# Fitting a minibinder to a Sordariales cyclic-nucleotide phosphodiesterase

A tryptophan sat in a strand near the N terminus of the target, a 2',3'-cyclic-nucleotide 3'-phosphodiesterase from Sordariales, and the 72-residue starting minibinder paired a strand of its own against it. All structures and effects here came from a prediction model, so real binding may differ.

Target: MPGSSLWLVPPPTHPLHDILTTLITRTLPARFPLETSSSPAVAPHFFAPHVTLTSEIAPAQYNDNGGPQAWLDSLPFPSSSSSSSSSSDGAEGEGEGGSGSSCRARIRFERVVSQDVFFRRCFVRVGWDEGVRVLAGIARAKGVLGEEVEVLPGGRVRLQEGTERWLSEWREAYGPHLSLM

Starting binder: MFFKKGKKERESKELVDVVKEKLLEFSKGKSDELNEYIRIEFYNPEKGSAKASKEVFLEKIEEVVEEFLKKN

Folding the sequences together gives this model.
Amino acid sequence: MPGSSLWLVPPPTHPLHDILTTLITRTLPARFPLETSSSPAVAPHFFAPHVTLTSEIAPAQYNDNGGPQAWLDSLPFPSSSSSSSSSSDGAEGEGEGGSGSSCRARIRFERVVSQDVFFRRCFVRVGWDEGVRVLAGIARAKGVLGEEVEVLPGGRVRLQEGTERWLSEWREAYGPHLSLM
Amino acid sequence: MFFKKGKKERESKELVDVVKEKLLEFSKGKSDELNEYIRIEFYNPEKGSAKASKEVFLEKIEEVVEEFLKKN
């Protein structure tokens, strides 16, 4: 499938990264070698643990914006910045400092699923979460659809119709998940 | 030699069980990593590895064991 992707990936130093990497690259291939060798999703047999936010990002999207890093930095993801934004951010007093002002993602493993459609697939279904939805929506709007993303108070965003439709279809089809095989 | 669909179903359940067992190891060892962030990585299929990333703080990473136990 042509085009680049944006992935959610556990930090390399996080225990989950090691556990998932071991599952993908060692445990499952050792216990189920036939199933692993027949899967086209593993090229050249191993991949880092990830949840795909969106794919099919054309080169023009990031090349016209200074390359992948500069483009990624330009996306209006909810702030994860350290203290640097506190002094210039004067918006602290927007009054409604309730919990809703932070749109952080929550990654929840809901179910381990295995399917045999053309080849054996195994993945962890990740729960539908508003924070994950926001991340994927921004990634799709800016990386594929060329749609605007309006940043709202409290780190929320307003997405356009094409992006909202894609999110609805994505959720109905399969939603966020982490492939293991 | 004439094996039924039941054999494939057993192998699928065994695969799921192996994954669940490994994820339980994470549950036992995760207590000291509760305030976490996740990375957004750019993946280019031609280059193979991420060349750009950005950190986004998570509220939480959690494992939902209830559905796991029900399936067993």

Each variant was compared with the reference, the best design up to that point. Replacements always refer to the binder.

## 1. Positions 40 and 54

The first variant combined I to E at position 40 with K to S at position 54. In the first strand, I40 had nestled among target L6, L8, L53 and F77, while second-strand K54 lay against target L72.

Computed binding went down sharply, and no reliable pose emerged. Burying a carboxylate among hydrophobic residues was probably costly, though the serine may have contributed.

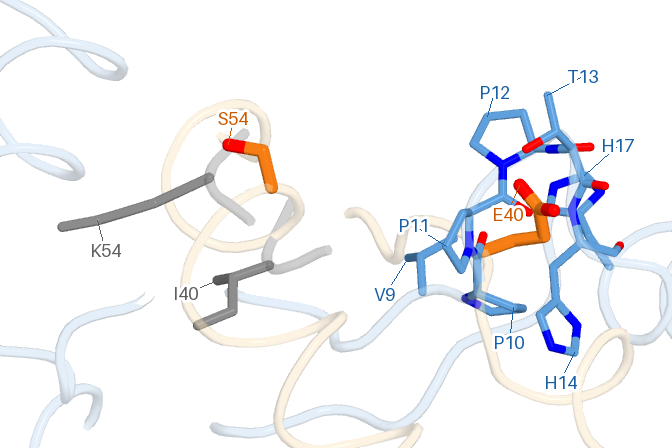
I to E at position 40 and K to S at position 54, laid onto the earlier pose near target V9 to H14 and H17, with old side chains gray, new ones orange and the target blue. Dashes in these pictures mark polar contacts in a single prediction; the discussion ignores those that don't recur across predictions.

## 2. Positions 42 and 56

F to Y at position 42 came with V to A at position 56. First-strand F42 had contacted target S4, L6, Y62, P68 and W71; second-strand V56 only grazed target L135.

The variant was inferior by the score. Its placement was too uncertain to reveal which replacement mattered.

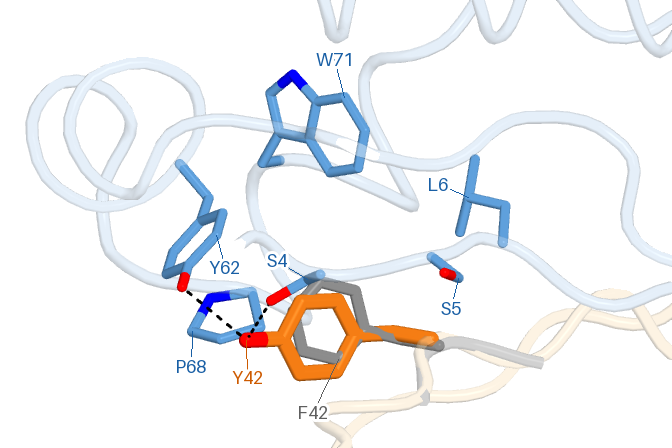
F to Y at position 42, with target S4, L6, Y62, P68 and W71.

## 3. Positions 18 and 42

Here F to Y at position 42 accompanied V to Y at position 18, where the first helix touched target F32.

A weaker binder was expected. Y18 spread across target T27, L28, R31 and F32. Y42 hydrogen-bonded to target S4 and Y62 but left L6 and W71, possibly a poor exchange for hydrophobic packing.

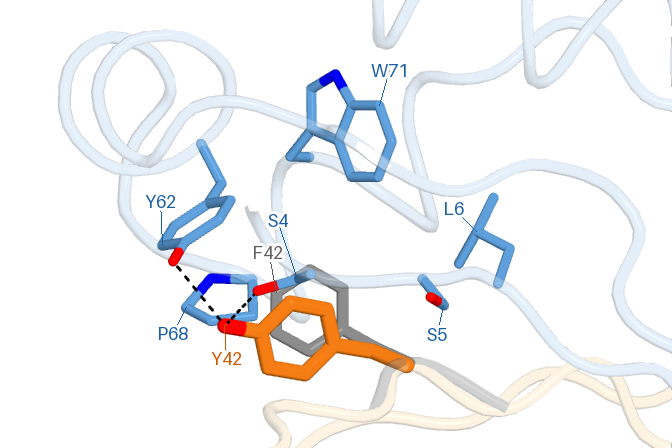
F to Y at position 42 among target S4, L6, Y62, P68 and W71.

## 4. Positions 12 and 16

The replacements were S to W at position 12, a loop residue brushing target S114 and R120, and V to S at position 16, a helical residue against target V112.

Computed binding hardly moved. W12 reached target E35, S114, Q115, D116 and R121, and S16 hydrogen-bonded to target S114. Lost packing elsewhere may have offset these gains.

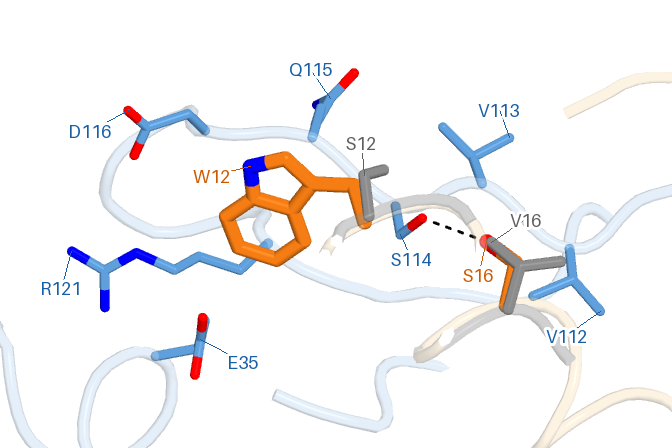
S to W at position 12 and V to S at position 16, near target E35, V112 to D116 and R121.

## 5. Positions 42 and 52

F to Y at position 42 was paired with A to V at position 52, whose second-strand alanine rested on target P68 and Q69.

Computed binding fell. V52 added target L72, while Y42 again traded L6 and W71 for hydrogen bonds. The recurring pattern cast suspicion on tyrosine, although it was never tested alone.

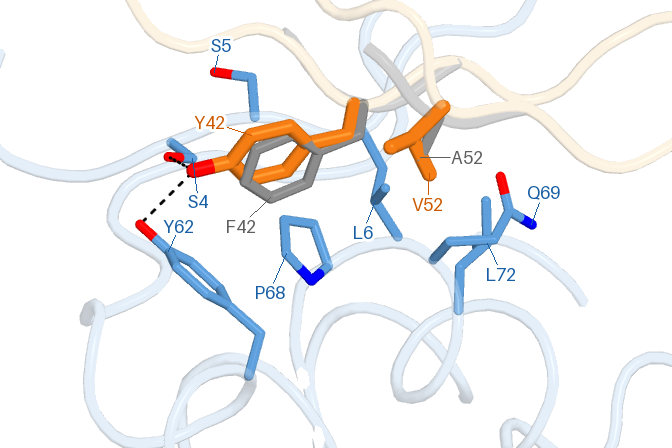
F to Y at position 42 and A to V at position 52, with target L6, Y62, P68, Q69 and L72.

## 6. Position 59

E to V at position 59 altered a loop residue that lay against target R106 and made a backbone hydrogen bond with A105.

This variant was superior by the score and became the reference. V59 contacted target R104 and R106, plausibly suiting the hydrocarbon stems of these arginines. Binder E9 also gained a salt bridge with target R111.

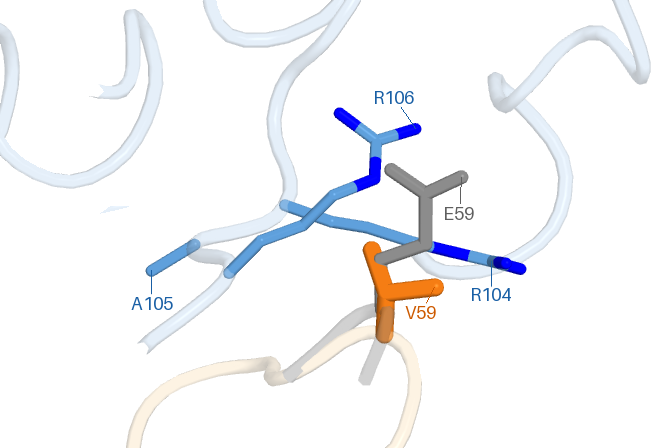
E to V at position 59 beside target R104, A105 and R106.

## 7. Positions 37 and 71

Y to K at position 37 removed a first-strand ring from target P11. Alongside it, K to E at position 71 changed a second-helix residue that scarcely reached target E110.

The pair was expected to bind more weakly. K37 only skimmed the proline, and E71 found no stable partner. Losing the favorable ring-on-proline contact was one possible cause.

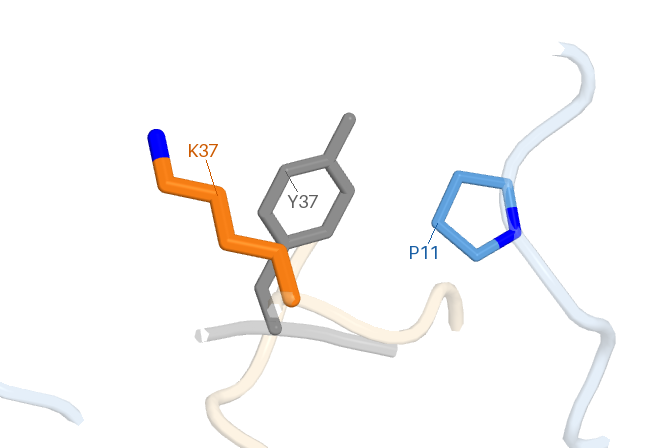
Y to K at position 37 next to target P11.

## 8. Position 64

V to S at position 64 affected the second helix, where valine fitted against target L16, I107 and F109 and shared a backbone hydrogen bond with F109.

Computed binding declined. S64 held no lasting contact, and binder F68 also lost its backbone bond to target F109. Serine was probably too small and polar to anchor this segment.

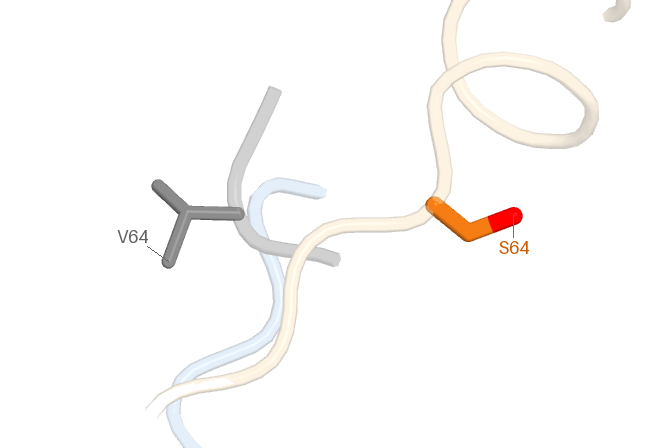
V to S at position 64, with the old binder laid onto the new pose and no target residue near enough to draw.

## 9. Positions 10 and 22

R to K at position 10 was combined with K to Y at position 22. Loop residue R10 had bonded to target S114 through the backbone, and helical K22 lay along target I19, T22 and L23.

By the score, the result was inferior. Both sets of contacts survived, and Y22 added target T27. The cause was unclear, though binder E9 lost its salt bridge with target R111.

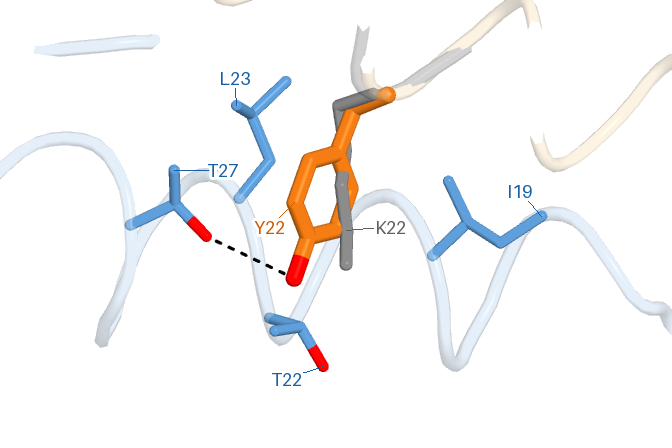
K to Y at position 22, with target I19, T22, L23 and T27.

## 10. Positions 42 and 57

This variant carried F to L at position 42, in the pocket around target L6 and W71, and F to E at position 57, a second-strand residue touching target S80 and R104.

It was expected to be a stronger binder, and both replacements were carried forward. L42 retained target L6, Y62, P68 and W71. E57 stayed against target R104 and gained a backbone hydrogen bond with A105. Its negative charge may have suited the arginine, though no salt bridge appeared.

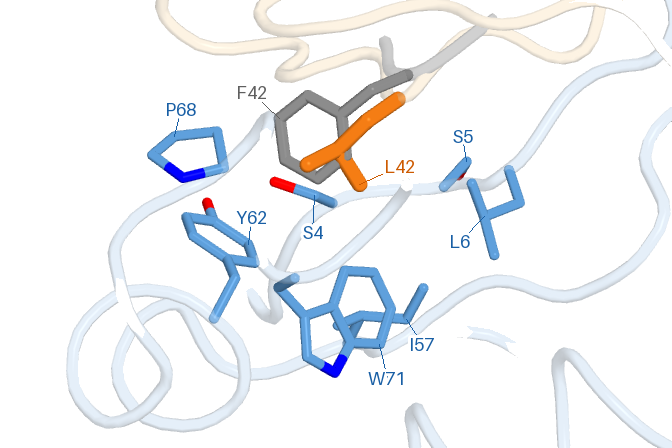
F to L at position 42 among target L6, I57, Y62, P68 and W71.

## 11. Positions 43 and 57

Y to L at position 43 came with E to T at position 57. First-strand Y43 had leaned on target W7 and paired with the S5 backbone; E57 engaged target R104 and A105.

Computed binding dropped steeply. L43 kept both partners, whereas T57 lost both and merely brushed target S79. That suggested position 57, but losing an aromatic neighbor for the tryptophan could also have hurt.

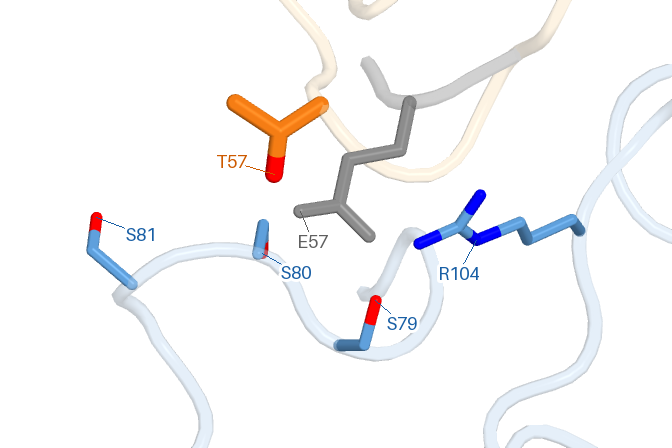
E to T at position 57 near target S79, S80, S81 and R104.

## 12. Position 57

E to F at position 57 restored the original residue in place of the glutamate adjoining target R104 and A105.

The reversion was inferior by the score. F57 touched only target S80. This isolated a benefit from glutamate, probably through its fit beside the arginine, while leaving the contribution of L42 unresolved.

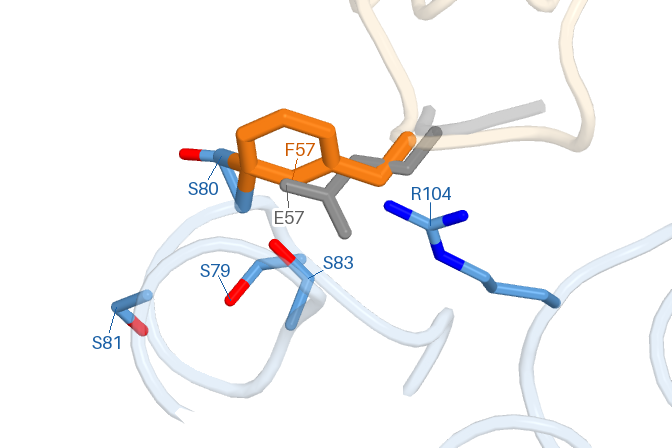
E to F at position 57, with target S79, S80, S81, S83 and R104.

## 13. Position 18

V to Y at position 18 was now tested alone, with the valine touching target L28, R31 and F32.

Computed binding went down. Y18 kept those partners, but binder L15 lost target V112 and F119, and binder V19 lost target L23. The bulky ring likely disturbed the seating of the helix, and may have contributed in variant 3 too.

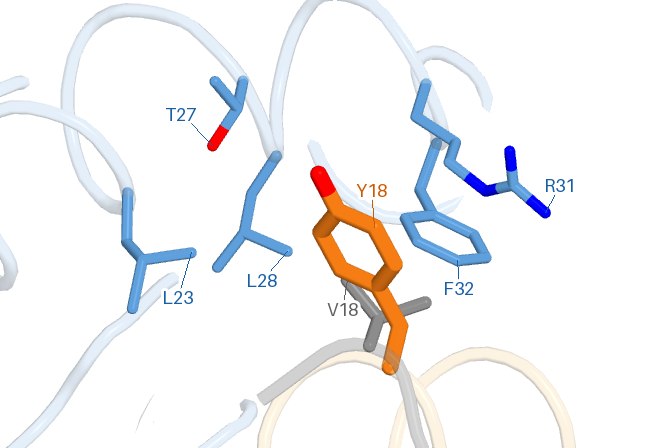
V to Y at position 18 beside target L28, R31 and F32.

## 14. Positions 41 and 51

E to F at position 41 and K to I at position 51 changed both strands. E41 had paired with the backbone of target W7 and touched V9, while K51 lay against target Y62 and P68.

Computed binding rose, making this the reference. F41 preserved its contacts and added target F47, which binder A50 also reached. I51 kept the same partners. Uncharged side chains plausibly suited both hydrophobic surfaces, but neither replacement could be credited separately.

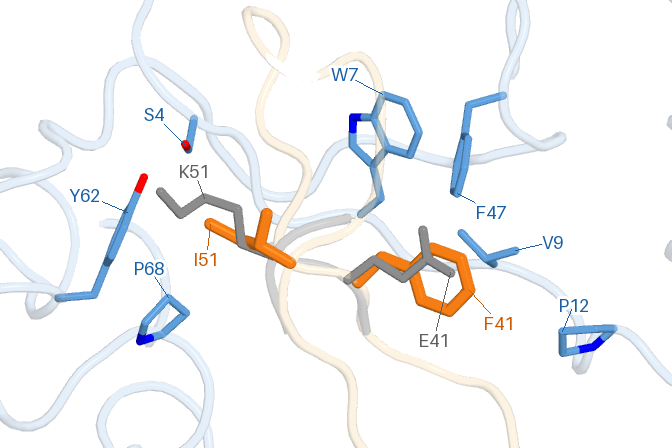
E to F at position 41 and K to I at position 51, with target W7, V9, F47, Y62 and P68.

## 15. Positions 63 and 68

In the second helix, E to V at position 63 accompanied F to M at position 68. E63 had formed a salt bridge with target R106, and F68 covered target F109 and V112.

The variant was about level by the score. V63 reached target F109, and M68 extended along F109 to V112 with a backbone bond to E110, perhaps compensating for the lost bridge.

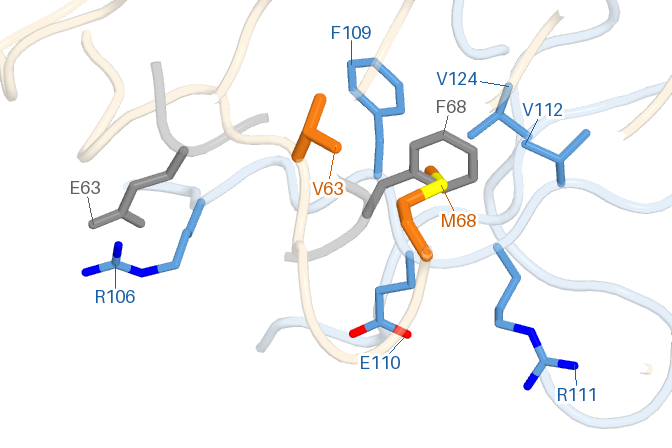
F to M at position 68 and E to V at position 63, near target R106 and F109 to V112.

## 16. Positions 16 and 56

V to I at position 16 and V to I at position 56 enlarged residues that respectively grazed target V112 and rested on target F77.

Weaker binding was expected. I16 contacted target V112 and S114, while I56 moved from target F77 to L135. These contacts offered no clear explanation.

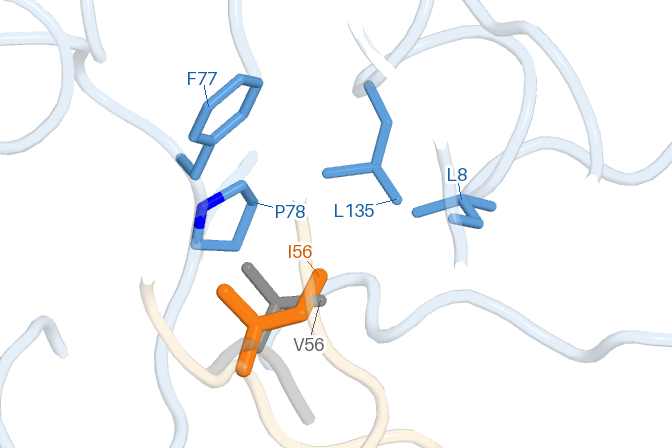
V to I at position 56 among target L8, F77, P78 and L135.

## 17. Positions 68 and 71

F to M at position 68, over target F109 and V112, was joined by K to E at position 71, where lysine sat near the like charge of target R111.

Computed binding decreased. E71 made a salt bridge with target R111, but the pose shifted and M68 retained only V112. The charge pair apparently did not make up for the rearrangement.

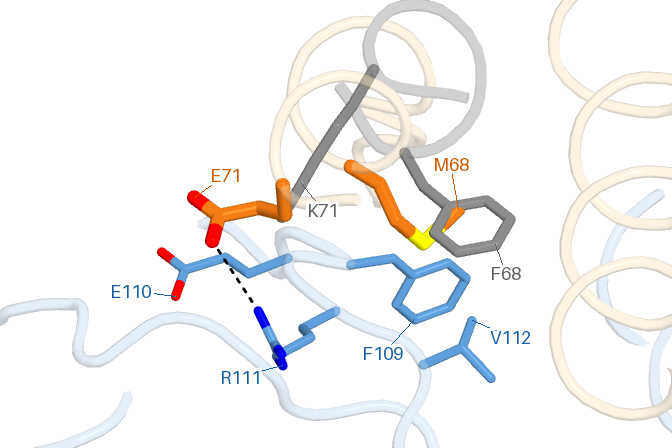
F to M at position 68 and K to E at position 71, beside target F109 to V112.

## 18. Position 68

F to M at position 68 alone removed the ring covering target F109 and V112.

It proved inferior by the score. M68 only skimmed target F109. Flexible methionine seemed to hold this patch less dependably, having spread across it only alongside V63.

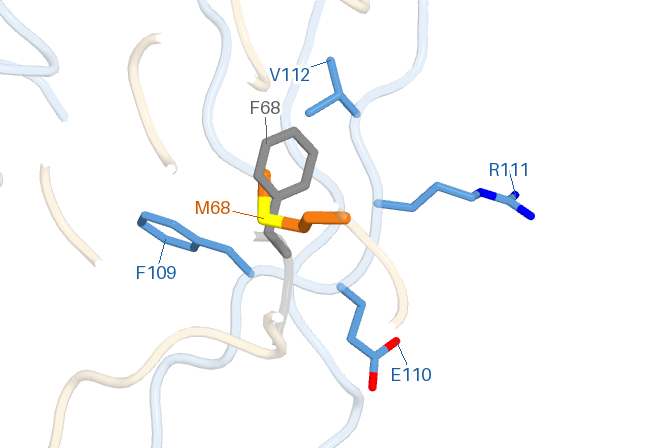
F to M at position 68, with target F109 to V112.

## What the target wanted

Variant 14 was the best overall, with a confidently modelled interface, and was expected to be a far stronger binder than the start. It carried F41, L42, I51, E57 and V59.

Final binder: MFFKKGKKERESKELVDVVKEKLLEFSKGKSDELNEYIRIFLYNPEKGSAIASKEVELVKIEEVVEEFLKKN

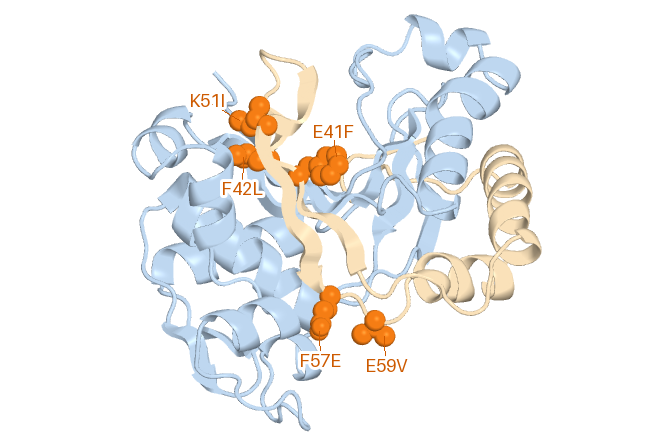
The final complex, with the target pale blue, the binder pale orange and side chains differing from the start as orange spheres.

The predictions favored a binder strand paired with target S5, W7 and V9, with hydrophobic I40 and L42 facing the surface around target L6, and aromatic F41 and Y43 near target F47. Binder I51 covered target Y62 and P68, although the evidence for all these positions came from paired replacements.

Single replacements gave firmer support to binder E57 and V59 beside target R104 and R106, compact V18 against target F32, and V64 and F68 on target F109. The predictions argued against a bulky ring at 18 or 57, serine at 64, lone methionine at 68 and, less certainly, charge at 40 or tyrosine at 42. Extra hydrogen bonds or salt bridges were no guarantee of better computed binding when hydrophobic packing was lost.